Scientist: The target is an LLM class flavin-dependent oxidoreductase from Actinomycetes: MRTGIVVTARPGVEELAVLAEELGFSSFWVYDTPMVNGDPFISLGLCAKATSRIKLGIGVTSPALRSSPAAAAAVASLNAIAPGRVICGIGTGNTARRTLGMLPTKMAELEAFTASMQDLTAGRETGYTEGDLARTIKFLHVGPYVNVTDPVEFVVAAFGAKAARIAGRRGAGVISFGLLAPEAWTAFDAARREAAREAGRPRRPSPT

The starting nanobody, numbered sequentially along its chain, is: EVQLVESGGGLVQAGGSLRLSCVASGIGISDDDLAWYRQPPGNERDWVATILKTSTLYADSVKGRFTVSRDNAKNTLYLQMNSLEPEDTATYYCWDDDYEIWGQGTLVTVSS

This is the structural model for those sequences.
Amino acid sequence: MRTGIVVTARPGVEELAVLAEELGFSSFWVYDTPMVNGDPFISLGLCAKATSRIKLGIGVTSPALRSSPAAAAAVASLNAIAPGRVICGIGTGNTARRTLGMLPTKMAELEAFTASMQDLTAGRETGYTEGDLARTIKFLHVGPYVNVTDPVEFVVAAFGAKAARIAGRRGAGVISFGLLAPEAWTAFDAARREAAREAGRPRRPSPT
Amino acid sequence: EVQLVESGGGLVQAGGSLRLSCVASGIGISDDDLAWYRQPPGNERDWVATILKTSTLYADSVKGRFTVSRDNAKNTLYLQMNSLEPEDTATYYCWDDDYEIWGQGTLVTVSS
Repeated sequence: MRTGIVVTARPGVEELAVLAEELGFSSFWVYDTPMVNGDPFISLGLCAKATSRIKLGIGVTSPALRSSPAAAAAVASLNAIAPGRVICGIGTGNTARRTLGMLPTKMAELEAFTASMQDLTAGRETGYTEGDLARTIKFLHVGPYVNVTDPVEFVVAAFGAKAARIAGRRGAGVISFGLLAPEAWTAFDAARREAAREAGRPRRPSPT
Repeated sequence: EVQLVESGGGLVQAGGSLRLSCVASGIGISDDDLAWYRQPPGNERDWVATILKTSTLYADSVKGRFTVSRDNAKNTLYLQMNSLEPEDTATYYCWDDDYEIWGQGTLVTVSS
């Protein structure tokens, strides 16, 4: 059974990632919400260093937040620290953008971003457009700097059929951030208390 | 500002007809995948109809009674509702699947 937990980016989050790994969660995710929380890639870097098996996810980044070369650099760098354990979640972020009165991201932009990310993190060339200019780009130095050899898993946050079809066309998974985090949080904390009891420690109330 | 605005709702007798409109502003909706949903009082939002570039799809409960269409020149999505039944009472929302955005809704009340 695959189980995951989603948390906000902050210092100390790697302690939760270690606990999630010890409790047998399959994945541990950090939101990409600049201006609200910390940077998810810094947080995930700490998690990657502190853990050895659990999958580590960005839940989610978007073309509205980062350019594909910048996002690919972060993801490939994380994959160098945690080889083959990276899951890259991608979405539009359009709910938040509408609330702020910003122009929305269209599904064609989401698909192009996903395709570019998949190419770059696999060490391939990709097309990249900036304004009116289109160029072919790739990582220039791989070796000790980034990992483009171990695969990165991609998932698309889908709220409608078109986003789900993009995931199918790109060979990516589909993810919805429902109530899983609260329920997973409760199970996570209960198992943490159980582990403390088995080690002969006094039971401590979990924070809520 | 980017928005979808529904209109044309109201009170209608069973057996009657209404035409709903959804006007987009700040974006163009030509060739977008567009849909109508409805939320009956106290219930979850249900799919009604979808218009794709070359085809239309309908929920079984509305087939033969409702017709979805669009006018690209007016940047508008329509829902023609005929042979209305009290079970059609709901707030009707338009949805643009290319941008994943909702309209604000228009209330349809069908009295017996």

Colleague: All structures and binding outcomes here are computed predictions, not measurements.

Scientist: Do D98Q and I101W improve binding, or are they a liability?

Colleague: They're a predicted liability, so the starting design stays. Binder Asp98 forms a salt bridge with target Lys162 and a backbone hydrogen bond with target Met107, while binder Ile101 rests against target Arg98. The candidate has no reliable placement. Glutamine's lack of charge could be responsible, but so could tryptophan's bulk.

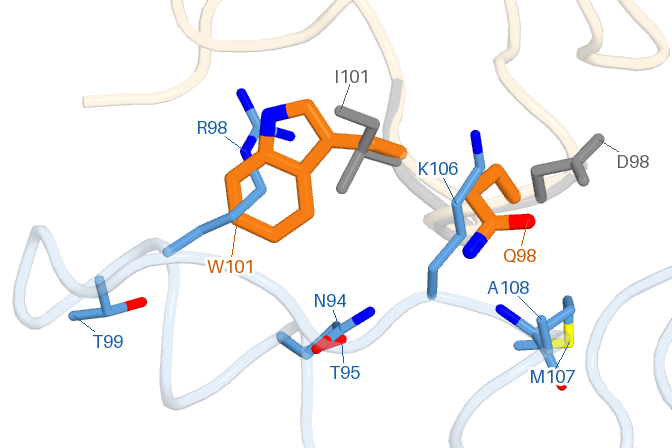
D98Q and I101W overlaid on the earlier pose near target Arg98 and Met107, with old side chains gray, new ones orange and target residues blue. Dashes in these pictures mark polar contacts in a single prediction; the discussion ignores those that don't recur across predictions.

Scientist: After G26R and Y99V, does binding go down?

Colleague: No, predicted binding goes up, making this the running best. Binder Val99 keeps tyrosine's backbone hydrogen bond to target Asn94 and its packing against target Pro104 and Lys106, losing only Thr105. Binder Arg26 grazes target Leu103, where glycine made no steady contact, and binder Gly28 gains a backbone hydrogen bond to target Lys106. Neither edit can take sole credit.

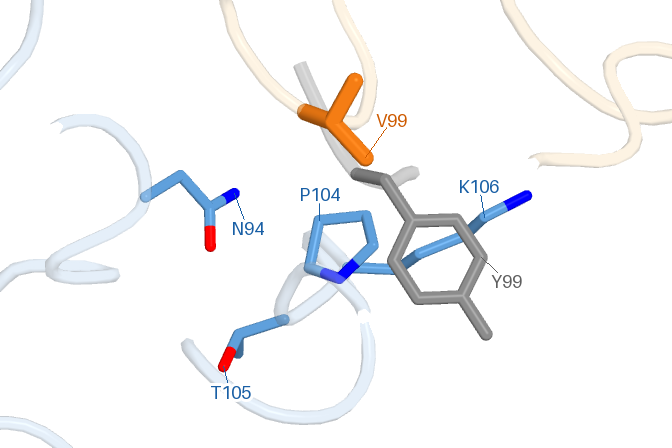
Y99V beside target Asn94, Pro104, Thr105 and Lys106.

Scientist: Do D97G and D98S make the nanobody bind better?

Colleague: No, it's predicted to bind far worse, and both are dropped. Binder Asp97 hydrogen-bonds to the backbone of target Ala161 and Lys162, while binder Asp98 pairs with that lysine's charge. Removing both carboxylates plausibly removes an anchor, and the candidate cannot be placed with confidence.

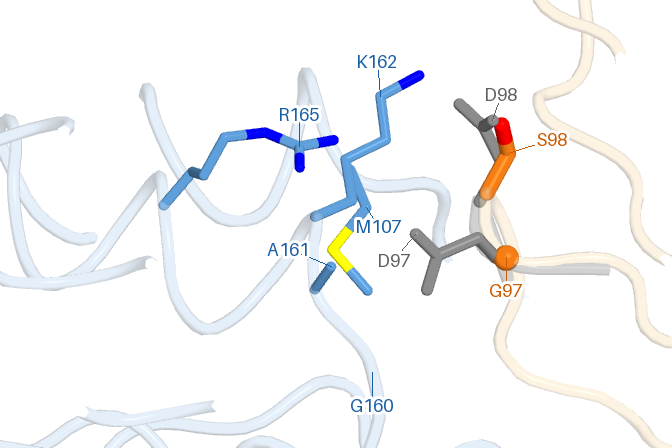
D97G and D98S overlaid on the earlier pose near target Met107, Ala161 and Lys162.

Scientist: Is the candidate with D98P and I101V a poorer binder than the running best?

Colleague: Yes, far poorer in the prediction, so it's discarded. Its bound position is uncertain. Proline has neither aspartate's charge for target Lys162 nor a backbone amide hydrogen, which might matter beside target Met107. Valine also offers target Arg98 less surface than isoleucine.

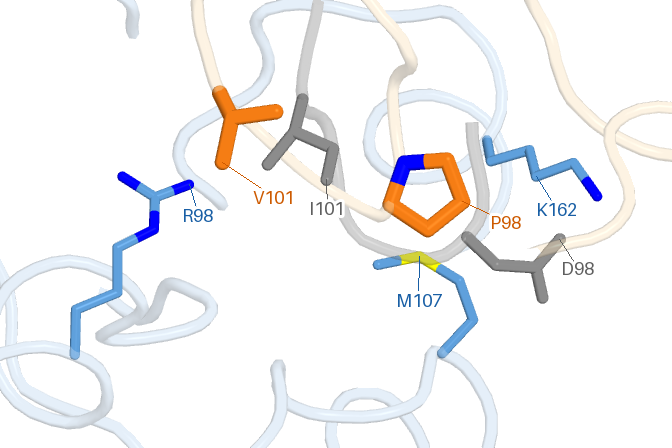
D98P and I101V with target Arg98, Met107 and Lys162.

Scientist: How do G28D and V99Y affect the favourability of binding?

Colleague: It's predicted to be about the same, so the running best stands. Binder Tyr99 regains target Thr105, while binder Asp28 only brushes target Lys106, without glycine's backbone hydrogen bond. The effects may cancel, or both may be small.

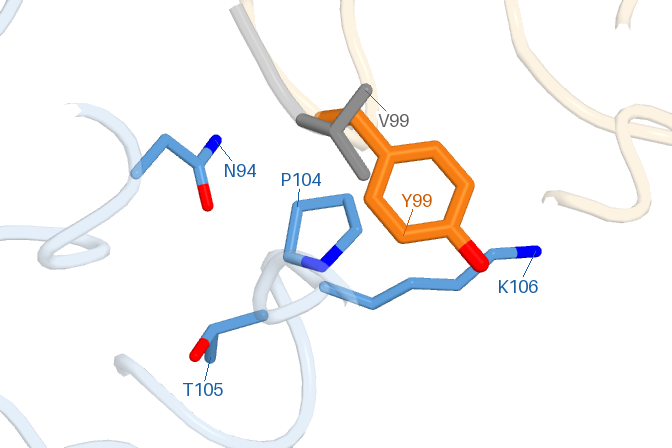
V99Y beside target Asn94, Pro104, Thr105 and Lys106.

Scientist: Are D97V and E100L an improvement or a liability?

Colleague: A large predicted liability, and neither is kept. Binder Glu100 lies against target Met107 and Phe159 and hydrogen-bonds to the backbone of target Phe159 and Gly160. Binder Asp97 bonds to the next stretch of that backbone. Hydrocarbon side chains cannot make these bonds, which may be why no convincing complex emerges.

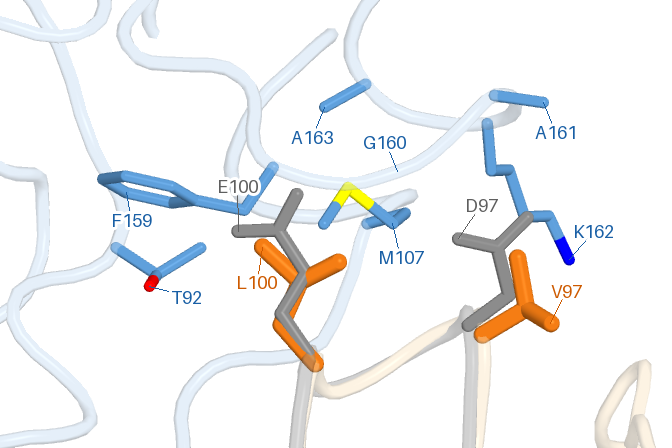
D97V and E100L overlaid on the earlier pose near target Phe159, Gly160 and Lys162.

Scientist: With D97E and I101W, does binding fall?

Colleague: No, it's predicted to rise, and both edits join the running best. Binder Glu97 keeps its packing and hydrogen bond with target Lys162, though it gives up target Gly160 and Ala161. Where isoleucine met only target Arg98, binder Trp101 also covers target Asn94 and Pro104 and hydrogen-bonds to Asn94's backbone, as suits a broad ring with an NH group. The backbone of binder Trp102 regains a bond to target Arg98. In hindsight, D98Q looks the likelier problem in the first candidate.

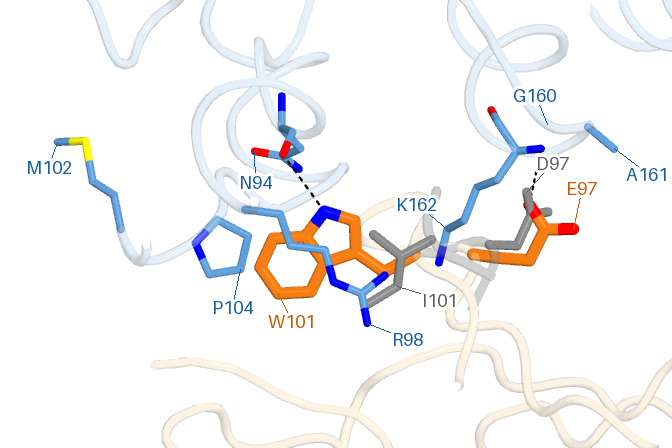
D97E and I101W with target Asn94, Arg98, Pro104 and Lys162.

Scientist: Does it bind better with R26E and D98L?

Colleague: No, modelled binding is much weaker, so the running best stays. Binder Arg26 only skims target Gly101 and Leu103, whereas binder Asp98 holds target Met107 and Lys162. Leucine is close to aspartate in shape but cannot form a salt bridge. That makes it the stronger suspect, though there is no dependable structure to inspect.

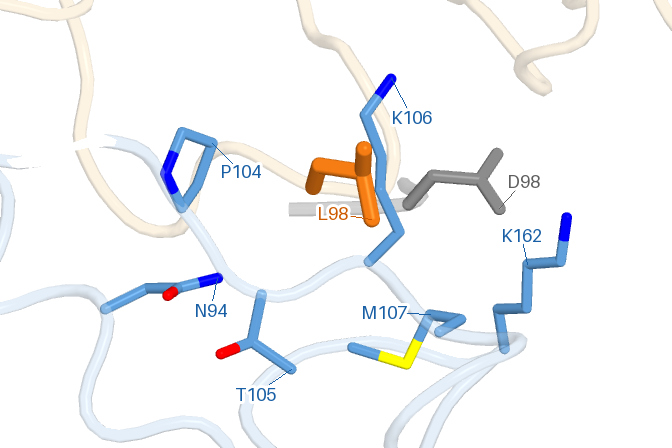
D98L overlaid on the earlier pose near target Lys106, Met107 and Lys162.

Scientist: Do D98E and W101I give a poorer binder than the running best?

Colleague: Yes, a far poorer one by prediction, and it's set aside. No clear binding arrangement appears. Isoleucine presumably forfeits tryptophan's reach to target Asn94 and Pro104, but earlier designs docked with it. So glutamate may be too long for the spot between target Met107 and Lys162, despite keeping the charge.

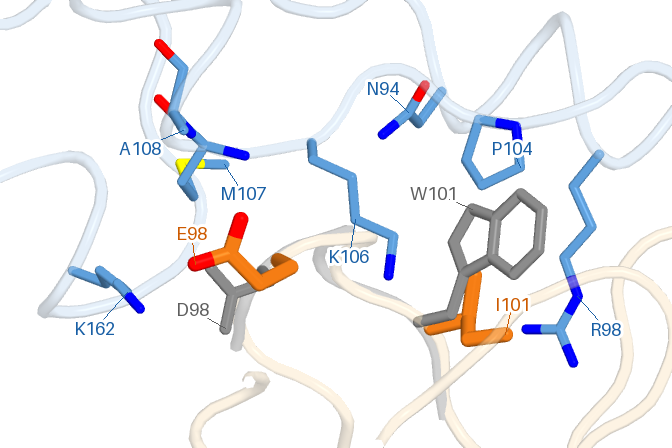
D98E and W101I overlaid on the earlier pose near target Asn94, Arg98, Met107 and Lys162.

Scientist: What do I27V and D98Y do to the favourability of binding?

Colleague: It drops sharply in the prediction, and neither carries forward. Valine trims binder Ile27, which leans on target Pro104. Tyrosine puts a bulky, neutral ring where binder Asp98 pairs with target Lys162. The latter seems more disruptive, but the candidate's placement is unresolved.

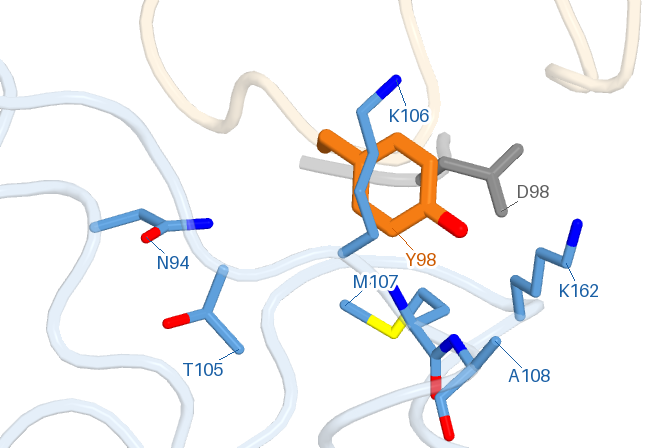
D98Y overlaid on the earlier pose near target Lys106, Met107 and Lys162.

Scientist: Do D33E and E100V help binding or hurt it?

Colleague: They're predicted to hurt badly, so both are dropped. Lengthening binder Asp33 could disturb its salt bridge with target Lys162, and valine cannot reproduce binder Glu100's hydrogen bonds to the backbone of target Phe159 and Gly160. Either could explain the lack of a trustworthy complex.

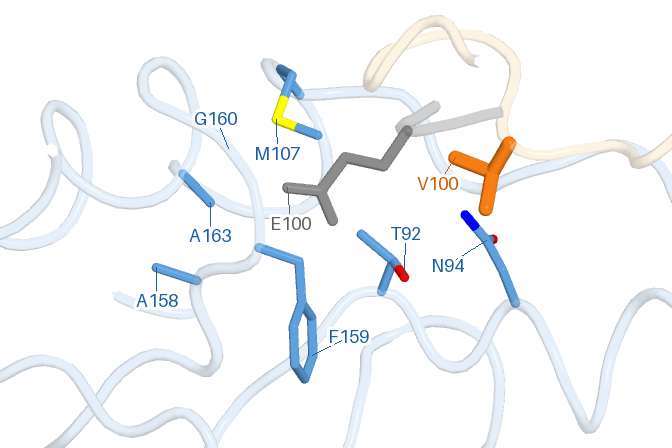
E100V beside target Met107, Phe159 and Gly160.

Scientist: Does binding weaken after D98E and E100L?

Colleague: Yes, computed binding weakens greatly, leaving the running best unchanged. The candidate finds no settled position. Leucine might suit target Met107 and Phe159, but it would leave the nearby target backbone without binder Glu100's carboxylate. Meanwhile, the acid facing target Lys162 is lengthened again.

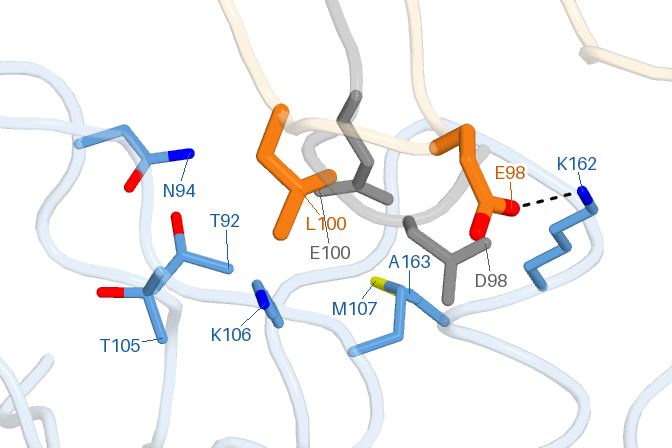
D98E and E100L with target Asn94, Met107 and Lys162.

Scientist: Do E97I and V99E strengthen binding?

Colleague: No, it's expected to be far weaker, and they aren't kept. Isoleucine cannot make binder Glu97's hydrogen bond to the backbone of target Lys162. Replacing binder Val99 puts a charge against target Pro104, although target Lys106 is close by. The modelled complex is too uncertain to separate these effects.

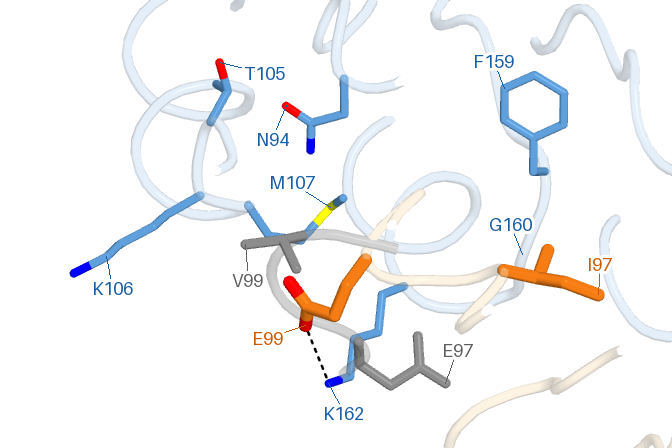
E97I and V99E with target Asn94, Lys106 and Lys162.

Scientist: Is the candidate with I27Y and L52E poorer than the running best?

Colleague: No, it's a better predicted binder and becomes the running best. Binder Tyr27 sits against target Pro104, as isoleucine did, and aromatic rings often stack well on proline. Binder Val2 gains contact with target Gly101. Binder position 52 has no steady contact before or after, so the contacts don't settle which edit helps.

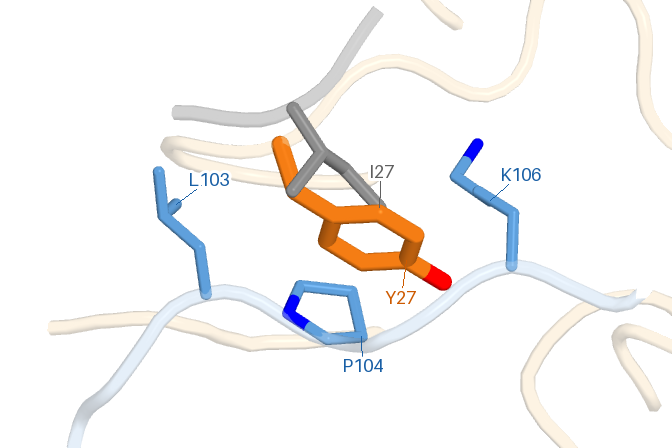
I27Y beside target Leu103, Pro104 and Lys106.

Scientist: How does the favourability of binding respond to Y27R and E97G?

Colleague: It's predicted to fall steeply, so neither stays. The binder loses its ring against target Pro104 and its carboxylate at the backbone of target Lys162. Glycine may also loosen the CDR3 loop, and no credible docking results.

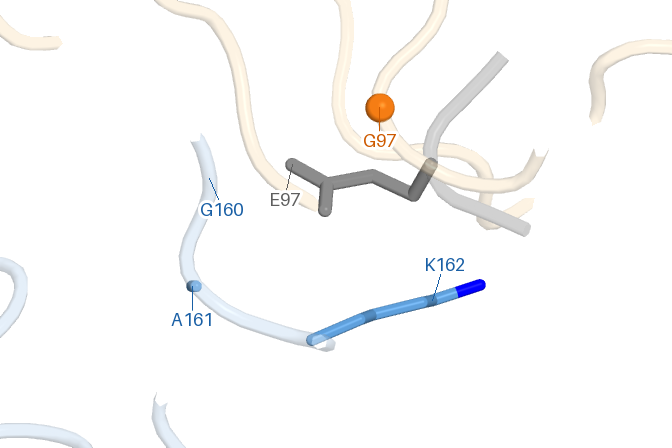
E97G beside target Gly160, Ala161 and Lys162.

Scientist: Do D33L and V99T improve binding or set it back?

Colleague: They're a large predicted setback and are discarded. Binder Thr99 keeps valine's contacts with target Asn94, Pro104 and Lys106, but binder Leu33 loses aspartate's salt bridge and packing with target Lys162. Elsewhere, binder Asp32 stops packing against target Lys106, while binder Trp95 picks up target Gly160. The lost salt bridge is the likeliest cause, though it isn't isolated.

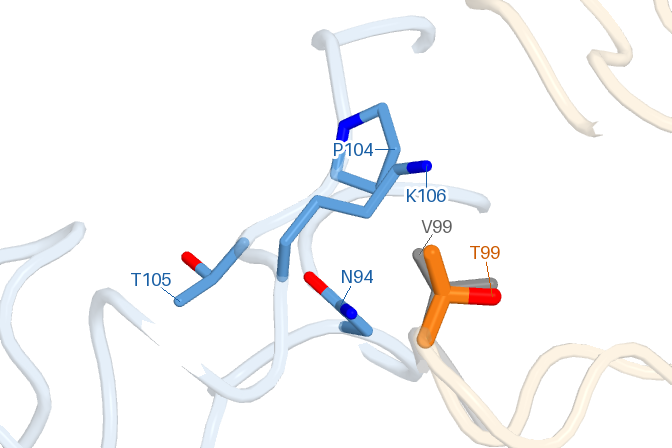
V99T beside target Asn94, Pro104, Thr105 and Lys106.

Scientist: After Y27E and E97V, does binding decline?

Colleague: Yes, predicted binding declines heavily, and the running best holds. The candidate has no well-defined fit. It offers a charge to nonpolar target Pro104 and a hydrocarbon to the polar backbone of target Lys162, plausibly mismatching both.

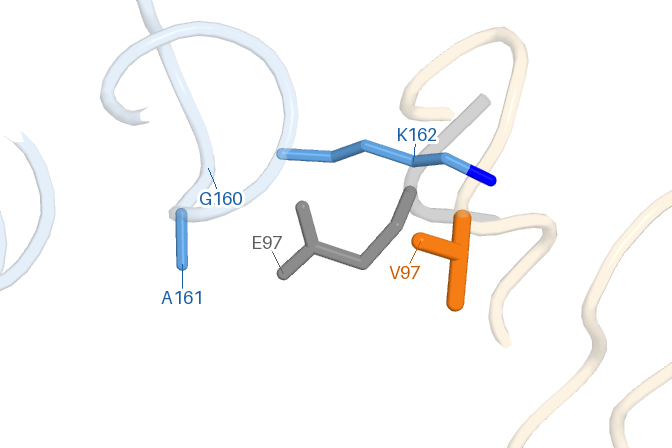
E97V beside target Gly160, Ala161 and Lys162.

Scientist: Which design is best overall?

Colleague: The one carrying G26R, I27Y, L52E, D97E, Y99V and I101W. It has a confidently modelled interface and is predicted to bind far better than the start. Its sequence is: EVQLVESGGGLVQAGGSLRLSCVASRYGISDDDLAWYRQPPGNERDWVATIEKTSTLYADSVKGRFTVSRDNAKNTLYLQMNSLEPEDTATYYCWDEDVEWWGQGTLVTVSS

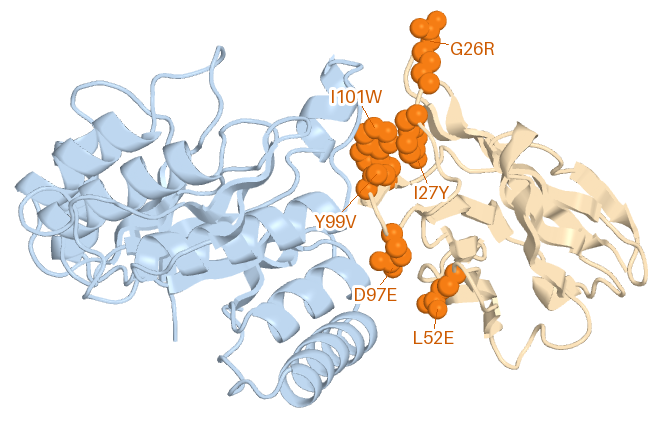
The whole final complex, with the target pale blue, the binder pale orange and side chains that differ from the start as orange spheres.

Scientist: What does this target want from a binder?

Colleague: The predictions favor acids around target Lys162 and the backbone leading up to it: binder Asp33 and Asp98 for salt bridges, and binder Glu100 plus glutamate or aspartate at 97 for hydrogen bonds. Target Lys106 takes another acid, binder Asp32, and a backbone bond from binder Gly28.

Around target Pro104, they favor packing from binder Tyr27, valine or tyrosine at 99, and Trp101, which also reaches target Asn94 and Arg98.

Because the edits come in pairs, these individual preferences are inferences. Still, the predictions argue against removing the acids at binder positions 33, 97 and 100, and against replacing binder Asp98, even with glutamate.